The binder, an antibody Fv, covers a patch of the nucleoid-associated protein Synpcc7942_0464 from Synechococcus elongatus. The patch consists of a glycine-rich turn, a neighbouring acidic stretch, and a helix face where small and aliphatic side chains lie among charged ones.

Target sequence: MAGKGFGFSLGKMKELADAFKKAQQVQEGAKQVQEDLNNMEIEGQAQGGLVKVWVSGNQEPLRAEIAPEALNEGAEVLSELVAAAMKDAYQKSTAAMKEKMEALTAGLGIPGL

Starting design: VH: EVQLVQSGAEVKKPGASVKVSCKASGYTFTDHLMYWVRQAPGQGLEWIGEIKTRSGETNFNEKFKSRATLTVDTSTSTAYLELSSLRSEDTAVYYCARGLGLNYWGQGTLVTVSS VL: DIQMTQSPSSLSASVGDRVTITCKASQNILKLLAWFQQKPGKAPKGLIYSASKLQSGVPSRFSGSGSGTDFTLTISSLQPEDFATYYCQQSYSSPATFGQGTKVEIK

Co-folded model of the target and the binder:
């Protein structure tokens, strides 16, 4: 009697438990990805490394380097080189984030996410 | 007065190497990049590579990376391009140019590759 | 690599004409674009840097504009000494690349 009544609702309980477990796995995986990205140092460059900028995998600015050869091209050129290095760092950080998220969703077997 | 004076014209056979010099004057040599550009007869400008004159660090057009060498001698304020394994399609005028704006150019060095 | 495409490849014009040459980059290069003039048998001469800034000693009839992917060189009133080939060049990334050139000829 108890087994039969329990058996009729067991399939729905299992579906709910599976959905909750998947949600927890996504949450824990997302936290790990965030930590991994925070620990990365990603170098962006302008024009052969005349200006270099480093950001984390989450695009937090870390440091910059300006070569002596960049200092004598004028303020306008140097400003454009800084912007270019920042753009390169941003693009690389965005690519790293995408790669980590794709690895996460593939490892969890989440269809159509 | 900024000047870039290049070495004279060269005639080479296929498979040989050439070394073009570019002597700079009128500025602090190590304050600016040096670029190398070439122009085949009747053609446009083609980037070869660049060198940071202070550190000697280089960056190349991939087309030339296996055959081109850029060097500097800071004691003589001279930059050098060496191109090896020459072919007839390497016949061109080779230019050095200073800085990101490329506002100072050498007079050019004609390199002719023929059998 | 970043491709630089100039238009037109050649044009015929008369002294006093307004001439416009365009340069299109295959991706955003901000304002890291320069314009050069080259006369036959001569080394190129810089005209414009940072898309719109005149090089020292360049006549004010030359002007540049644009940012991102679309750039323009304008000669407001063509002079006899302006018949030449014009090139754009990006310095945003390595390798630096040039447009194929625009030849400005006497009509």
């Amino acid at each position: 009697m108890a087994g039969k009544g329990f058996g009729f609702s067991l399939g729905k309980m299992k579906e709910l438990a599976d959905a909750f477990k998947k949600a927890q796995q996504v949450q824990e995986g997302a936290k790990q990805v965030q930590e991994d990205l925070n620990n990365m140092e990603i170098e962006g460059q302008a024009q052969g490394g005349l200006v270099k900028v480093w950001v984390s995998g989450n695009q937090e600015p870390l440091r910059a380097e300006i070569a002596p050869e960049a200092l004598n091209e004028g303020a306008e050129v140097l400003s454009e080189l800084v912007a270019a290095a920042m753009k390169d760092a941003y693009q690389k950080s965005t690519a790293a984030m995408k790669e980590k998220m794709e690895a996460l969703t593939a490892g969890l077997g989440i269809p159509g996410l | 007065e900024v000047q870039l004076v290049q070495s004279g014209a060269e005639v080479k056979k296929p498979g040989a190497s050439v070394k073009v010099s570019c002597k700079a004057s009128g500025y602090t040599f190590t304050d600016h990049l040096m670029y190398w550009v070439r122009q085949a007869p009747g053609q446009g400008l083609e980037w070869i590579g660049e060198i940071k004159t202070r550190s000697g660090e280089t960056n190349f057009n991939e087309k030339f990376k296996s055959r081109a060498t850029l060097t500097v001698d800071t004691s003589t304020s001279t930059a050098y391009l060496e191109l090896s394994s020459l072919r007839s399609e390497d016949t061109a005028v080779y230019y050095c140019a200073r800085g990101l704006g490329l506002n100072y150019w050498g007079q050019g060095t004609l390199v002719t590759v023929s059998s | 690599d970043i491709q630089m495409t100039q238009s037109p490849s050649s044009l015929s014009a008369s002294v006093g004409d307004r001439v416009t040459i365009t340069c299109k980059a295959s991706q955003n290069i901000l304002k890291l674009l320069a314009w050069f003039q080259q006369k036959p048998g001569k080394a190129p001469k810089g005209l414009i840097y940072s898309a719109s800034k005149l090089q020292s000693g360049v006549p004010s009839r030359f002007s540049g504009s644009g940012s991102g992917t679309d750039f323009t060189l304008t000669i407001s009133s063509l002079q006899p000494e302006d018949f030449a080939t014009y090139y754009c060049q990006q310095s945003y990334s390595s390798p630096a690349t040039f447009g194929q050139g625009t030849k400005v000829e006497i009509k």

All structures and binding effects here are predictions from modelled interfaces, not measurements. Numbering is sequential along each chain, with no antibody scheme. Binder residues carry VH or VL, and residues without a chain label are the target's.

At the start, VH covers the turn from Q47 to L50 and the stretch from P68 to E73, while VL lies along the helix from V77 to K87. Each round is compared with the template, meaning the best design so far.

## Round 1: VH position 50

The edit is E to H at position 50 of VH, in CDR-H2, where the glutamate hydrogen-bonds to the target's Q47. The variant's engagement with the target likely fades, so the template stays.

The model cannot place the histidine with confidence. A carboxylate is a good acceptor for a glutamine amide, and a shorter, stiffer imidazole may be unable to stand in for it.

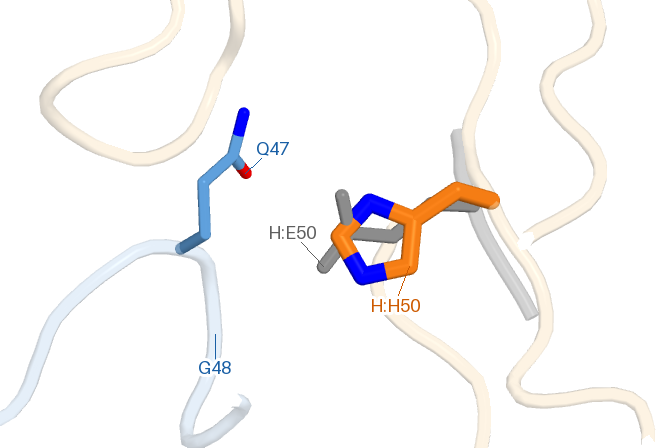
E to H at VH position 50 beside target Q47 and G48, with the old side chain in gray, the new one in orange and target residues in blue. Throughout, dashed lines are the polar contacts of just the one model drawn; the text counts only contacts that most of the models share.

## Round 2: VH position 32

Here the edit is H to N at position 32 of VH. This CDR-H1 histidine rests against N72 and hydrogen-bonds to E73. Taken on its own, the edit appears binding-neutral in the model and is not kept.

Asparagine retains the bond to E73 but gives up the packing on N72. That suggests a smaller hydrogen-bond donor can do most of the ring's job.

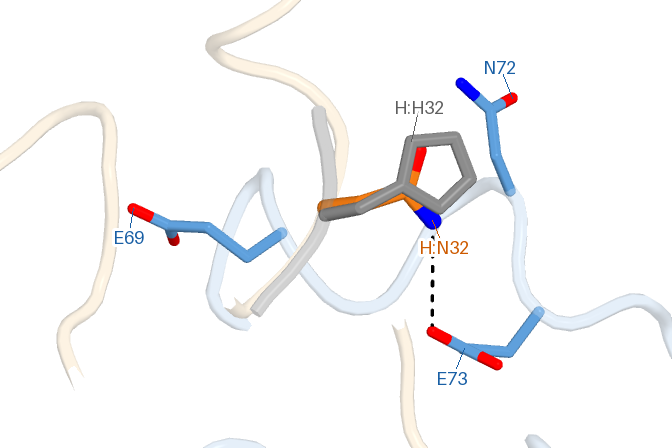
H to N at VH position 32, with target E69, N72 and E73.

## Round 3: VL position 32

The edit is L to Y at position 32 of VL, in CDR-L1, where leucine lies against E80 and L81 on the target helix. It greatly weakens predicted binding, and the template stands.

No reliable pose emerges for the tyrosine, so its contacts are unknown. A long, rigid ring may simply not fit where a compact aliphatic side chain meets the helix.

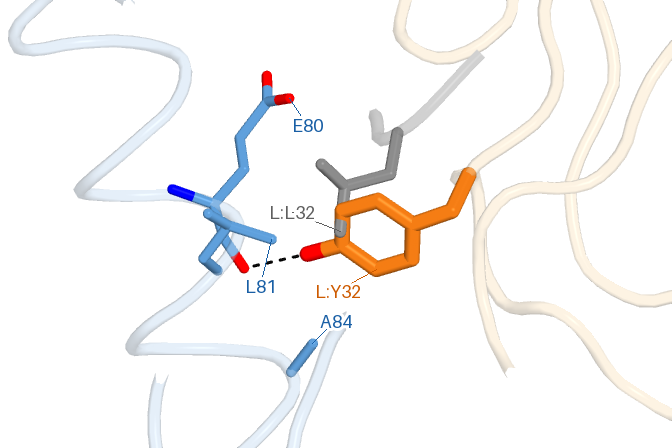
L to Y at VL position 32, with target E80, L81 and A84.

## Round 4: VL positions 93 and 94

Two CDR-L3 edits come together: S to A at position 93 and S to D at position 94 of VL. Both serines graze Q47, and the second also brushes G48. Binding holds steady, per the model, and neither edit is carried forward.

VL A93 makes no consistent contact, while VL D94 hydrogen-bonds to the G48 backbone. Elsewhere, VH L100 loses its backbone bond to E73. The gain and loss may cancel, though the two edits cannot be judged separately.

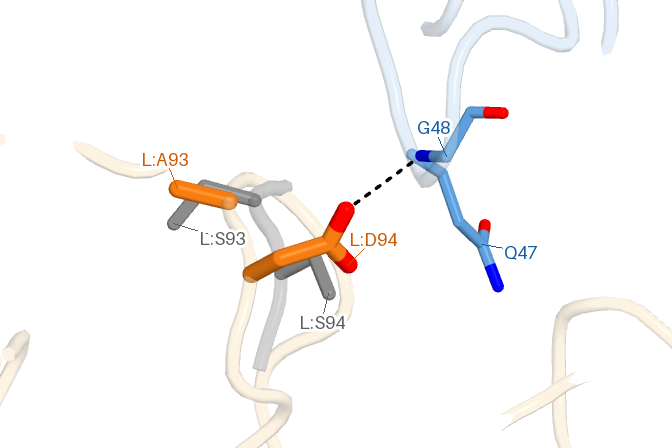
S to A at VL position 93 and S to D at VL position 94, with target Q47 and G48.

## Round 5: VH position 52

The edit is K to Y at position 52 of VH. This CDR-H2 lysine hydrogen-bonds to the backbone of G48 and G49 and leans on L50 and E69. The target is expected to be bound about as well as by the template, which stays.

Tyrosine bonds to the backbone of Q47, G48 and L50 and packs against G49, L50, A67 and E69. The site evidently has room for a ring, but the extra contacts may only repay the cost of stripping water from the polar groups involved.

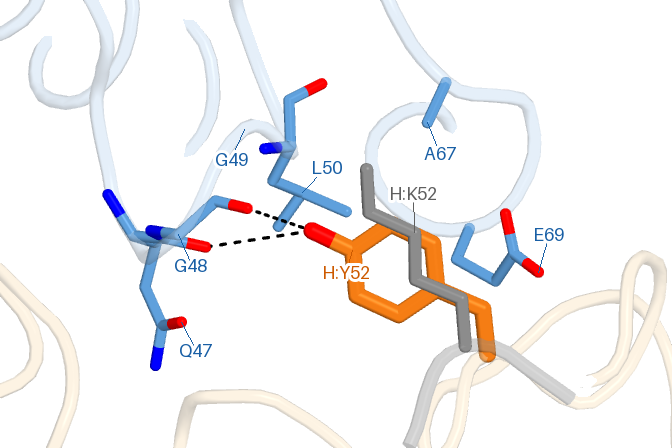
K to Y at VH position 52, with target Q47 to L50, A67 and E69.

## Round 6: VL position 31

Next is K to R at position 31 of VL, in CDR-L1. The lysine lies against E80 and bonds to it through its own backbone. Engagement with the target likely remains steady, and the edit is set aside.

Arginine makes the same contacts. A main-chain bond is available to either residue, and both have long stems to lay against E80, which probably explains the tie.

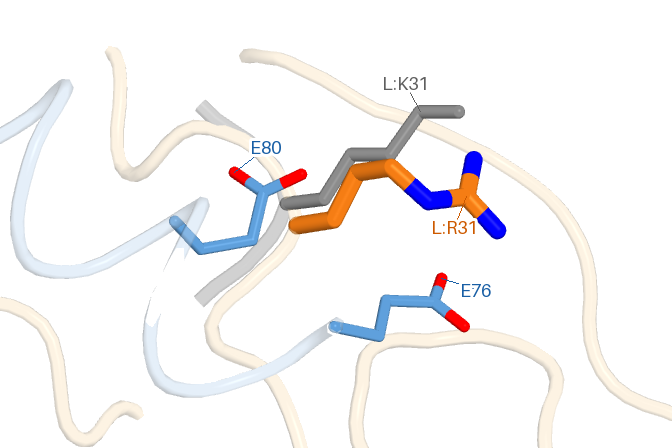
K to R at VL position 31, with target E76 and E80.

## Round 7: VH position 52

The edit is K to F at position 52 of VH, replacing the lysine that bonds to the G48 and G49 backbone and touches L50 and E69. Taken on its own, it appears to favor binding in the model, and the variant becomes the template.

Phenylalanine packs against G48, G49, L50, A67 and E69 without any hydrogen bond. Glycines leave their backbone exposed, offering a surface that a flat ring can cover. Since tyrosine only ties with lysine, the advantage plausibly comes from covering that surface without having a charge or hydroxyl to accommodate.

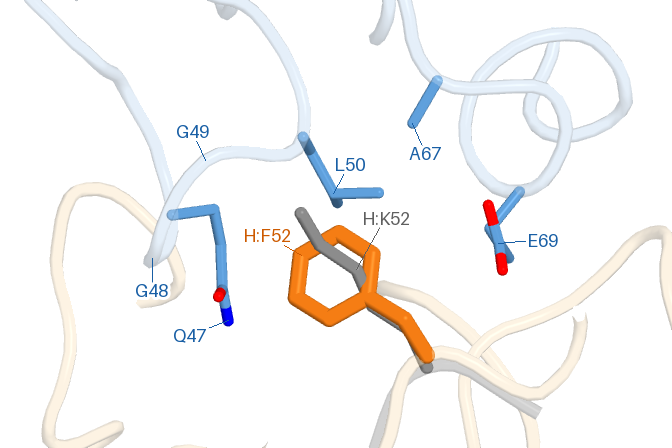
K to F at VH position 52, with target Q47 to L50, A67 and E69.

## Round 8: VL position 32

The edit is L to R at position 32 of VL, where leucine contacts E80 and L81. It weakens predicted binding and is dropped.

Arginine still packs on both residues and adds a salt bridge to E80. VL S50 also gains a hydrogen bond to E80, and VL S94 one to the G48 backbone. These gains do not explain the outcome. As with tyrosine, a larger, more polar side chain may fit the helix less well than leucine.

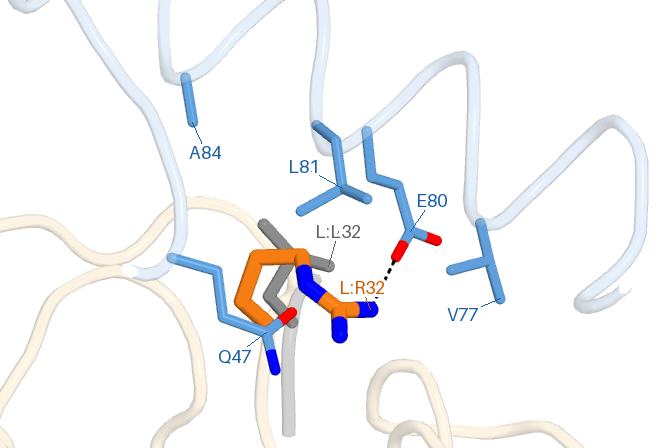
L to R at VL position 32, with target Q47, V77, E80, L81 and A84.

## Round 9: VH position 32 and VL position 30

This round pairs H to V at position 32 of VH with L to I at position 30 of VL. The histidine touches N72 and bonds to E73, and the CDR-L1 leucine covers A83 and A84. Binding drops, per the model, so the template stays.

VH V32 keeps the contact with N72 but cannot bond to E73, and VL I30 still covers both alanines. The missing bond is a reasonable suspect, since asparagine keeps it and is tolerated. However, neither edit is tested alone, and isoleucine's different branching could also matter.

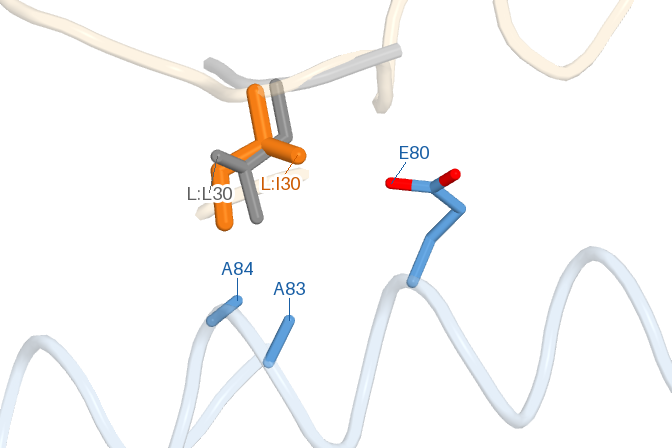
L to I at VL position 30, with target E80, A83 and A84.

## Round 10: VL position 94

The edit is S to T at position 94 of VL, where serine makes only glancing contact with Q47 and G48. The target is predicted to be bound better than by the template, so this variant takes over.

Threonine settles against Q47. Its extra methyl group probably turns a loose contact into useful packing, a different interaction from the backbone bond that aspartate offers. The gain comes even though VH H32 loses its bond to E73 and VH F52 its contact with A67, so that bond is not indispensable.

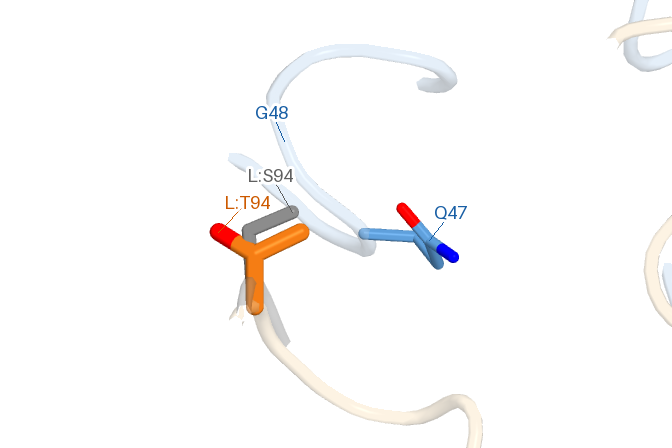
S to T at VL position 94, with target Q47 and G48.

## Round 11: VH position 99 and VL position 50

The edits are G to A at position 99 of VH, in CDR-H3, and S to I at position 50 of VL, in CDR-L2. The glycine skims E73, and the serine skims E76, V77 and E80. Engagement with the target likely intensifies, and both edits enter the template.

VH A99 remains at the fringe of E73, while VL I50 packs against E76 and V77. Elsewhere, VH H32 regains its E73 bond, VH F52 returns to A67 and VH Y35 packs on Q47. VH L100 loses its Q47 contact and its backbone bond to E73. Isoleucine suits a valine neighbour, and alanine could stiffen its loop, so the credit belongs to the pair.

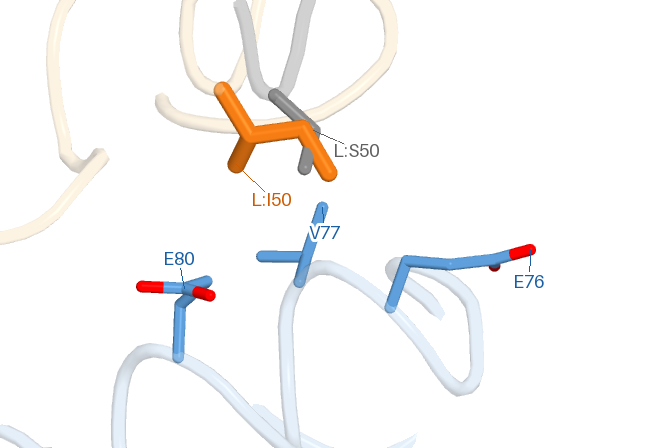
S to I at VL position 50, with target E76, V77 and E80.

## Round 12: VL position 92

The edit is Y to R at position 92 of VL. This CDR-L3 tyrosine packs on A84 and K87 and shares a backbone-to-backbone hydrogen bond with Q47. By itself, the edit appears binding-neutral in the model and is not adopted.

Arginine keeps the main-chain bond and trades the packing for a hydrogen bond to Q91, while VH S55 gains a backbone bond to E69. The exchange seems roughly even.

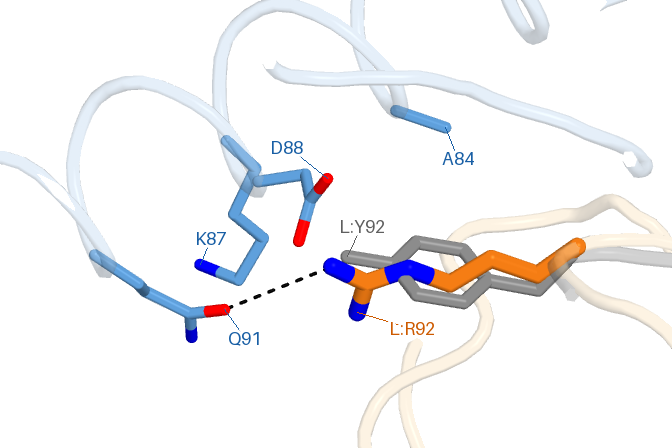
Y to R at VL position 92, with target A84, K87, D88 and Q91.

## Round 13: VL position 91

The edit is S to R at position 91 of VL, a CDR-L3 serine that only brushes Q47. It leaves predicted binding essentially unchanged, and the template stays.

Despite its length, arginine also only brushes Q47, although VH L100 recovers its packing on that residue. The new charge apparently finds no partner on the target.

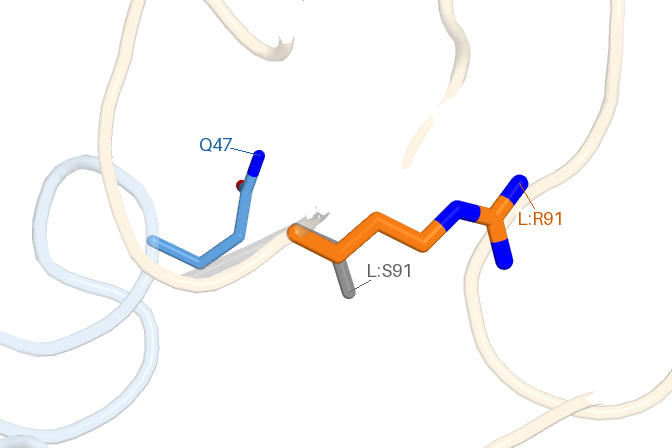
S to R at VL position 91, with target Q47.

## Round 14: VH position 102 and VL position 92

Here L to N at position 102 of VH joins Y to R at position 92 of VL. The CDR-H3 leucine grazes E73, and the tyrosine has its Q47 backbone bond and its packing on A84 and K87. Binding holds steady, per the model, and neither edit is kept.

VH N102 has no lasting target contact. VL R92 again bonds to Q47 and Q91, and the bond from VH S55 to E69 reappears. Since the arginine alone is also neutral, the side chain at VH position 102 probably contributes little.

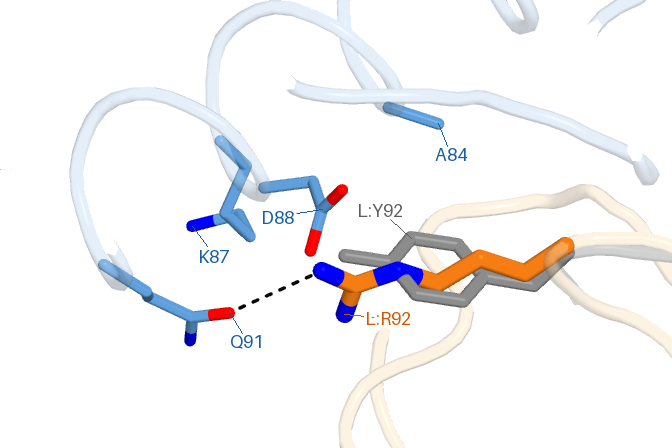
Y to R at VL position 92, with target A84, K87, D88 and Q91.

## Round 15: VL position 32

The edit is L to K at position 32 of VL, replacing the leucine that sits on E80 and L81. The target is predicted to be bound far worse than by the template, which remains in place.

Lysine leaves both residues and makes only faint contact with Q47 and V77. VH contacts shift too: those with N72 rearrange, VH L33 meets E69, and VH H32 loses its E73 bond. With tyrosine, arginine and lysine all falling short, this spot seems to need leucine's compact, nonpolar shape, despite the acidic neighbour.

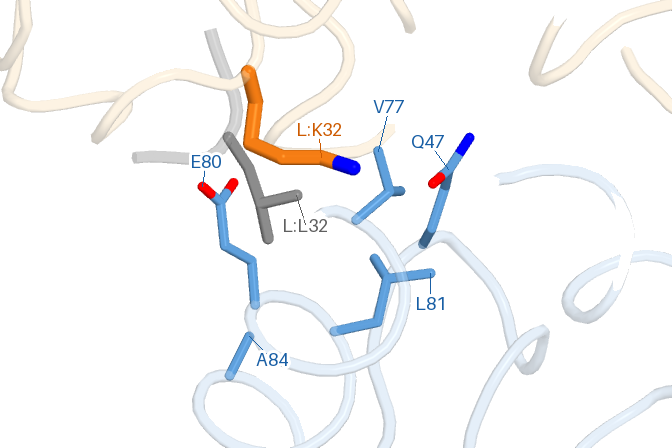
L to K at VL position 32, with target Q47, V77, E80, L81 and A84.

## Round 16: VL position 30

The edit is L to K at position 30 of VL, where leucine covers A83 and A84. Engagement with the target likely fades, so the edit is discarded.

Lysine still touches both alanines and extends to K87, but VL K31 loses its backbone bond to E80 and VL Y92 its contact with K87. Bringing a positive charge toward the target's lysine may unsettle the loop, whereas leucine suits the alanines' methyl groups.

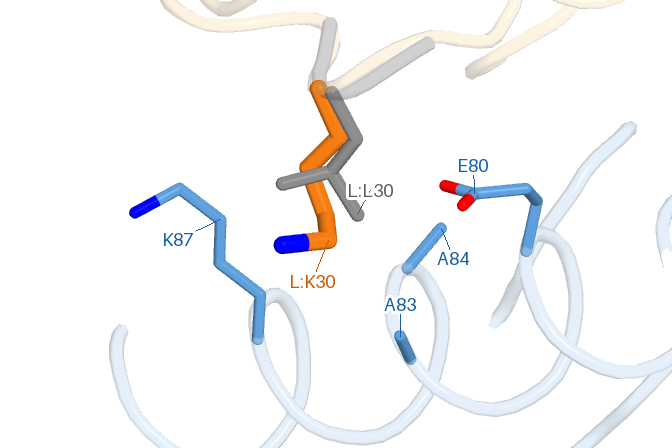
L to K at VL position 30, with target E80, A83, A84 and K87.

## Round 17: VL position 93

The edit is S to T at position 93 of VL, where serine lies at the edge of Q47. Taken on its own, it appears binding-neutral in the model, and the template stays.

Threonine is just as marginal a contact. Unlike the same substitution at VL position 94, the added methyl seems to find nothing to pack against.

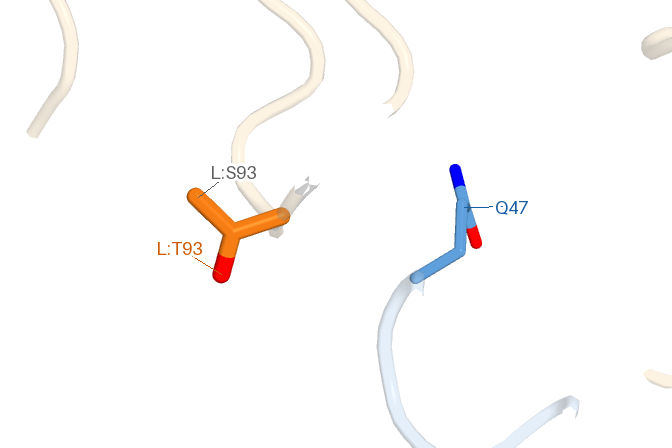
S to T at VL position 93, with target Q47.

## Round 18: VH position 100

The edit is L to V at position 100 of VH, the CDR-H3 residue resting on L50 and E73. It leaves predicted binding about the same and is not carried forward.

Valine keeps L50 and touches Q47 instead of E73. Either aliphatic side chain appears able to cover the target's leucine.

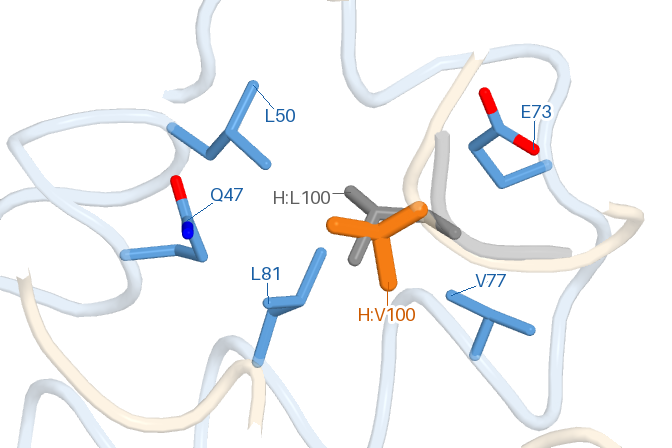
L to V at VH position 100, with target Q47, L50, E73, V77 and L81.

## The final design and what the target wants

The best design overall is the template from round 11. It carries K to F at position 52 and G to A at position 99 of VH, plus S to I at position 50 and S to T at position 94 of VL. It is predicted to bind far better than the start, with moderate confidence in the modelled interface.

Final design: VH: EVQLVQSGAEVKKPGASVKVSCKASGYTFTDHLMYWVRQAPGQGLEWIGEIFTRSGETNFNEKFKSRATLTVDTSTSTAYLELSSLRSEDTAVYYCARALGLNYWGQGTLVTVSS VL: DIQMTQSPSSLSASVGDRVTITCKASQNILKLLAWFQQKPGKAPKGLIYIASKLQSGVPSRFSGSGSGTDFTLTISSLQPEDFATYYCQQSYSTPATFGQGTKVEIK

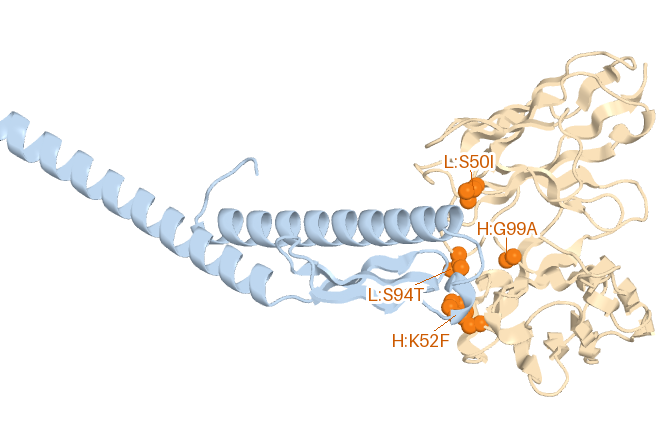
The whole final complex, with the target in pale blue, the binder in pale orange and side chains that differ from the start as orange spheres.

At the target's turn, the predictions favor a nonpolar ring at VH position 52 over G49, L50 and A67, with leucine or valine at VH position 100 also covering L50. Q47 is held by hydrogen bonds from VH Y35, VH E50 and the VL Y92 backbone, and by packing from VL T94. Along the acidic stretch, VH D31 bonds to N72 and the backbones of VH T53 and R54 bond to E69. A donor such as histidine or asparagine at VH position 32 suits E73.

On the helix, the predictions favor aliphatic side chains: VL L32 on E80 and L81, VL L30 on A83 and A84, and VL I50 on E76 and V77, the last supported only together with VH A99. VL K53 adds a salt bridge to E76. VL positions 31, 91, 92 and 93 and VH position 102 tolerate the substitutions tried, without gain.

The predictions argue against histidine at VH position 50, lysine at VL position 30, and above all a bulky or positively charged residue at VL position 32. Although this surface is rich in glutamates, no added positive charge improves predicted binding, and every round that does improve it adds nonpolar packing.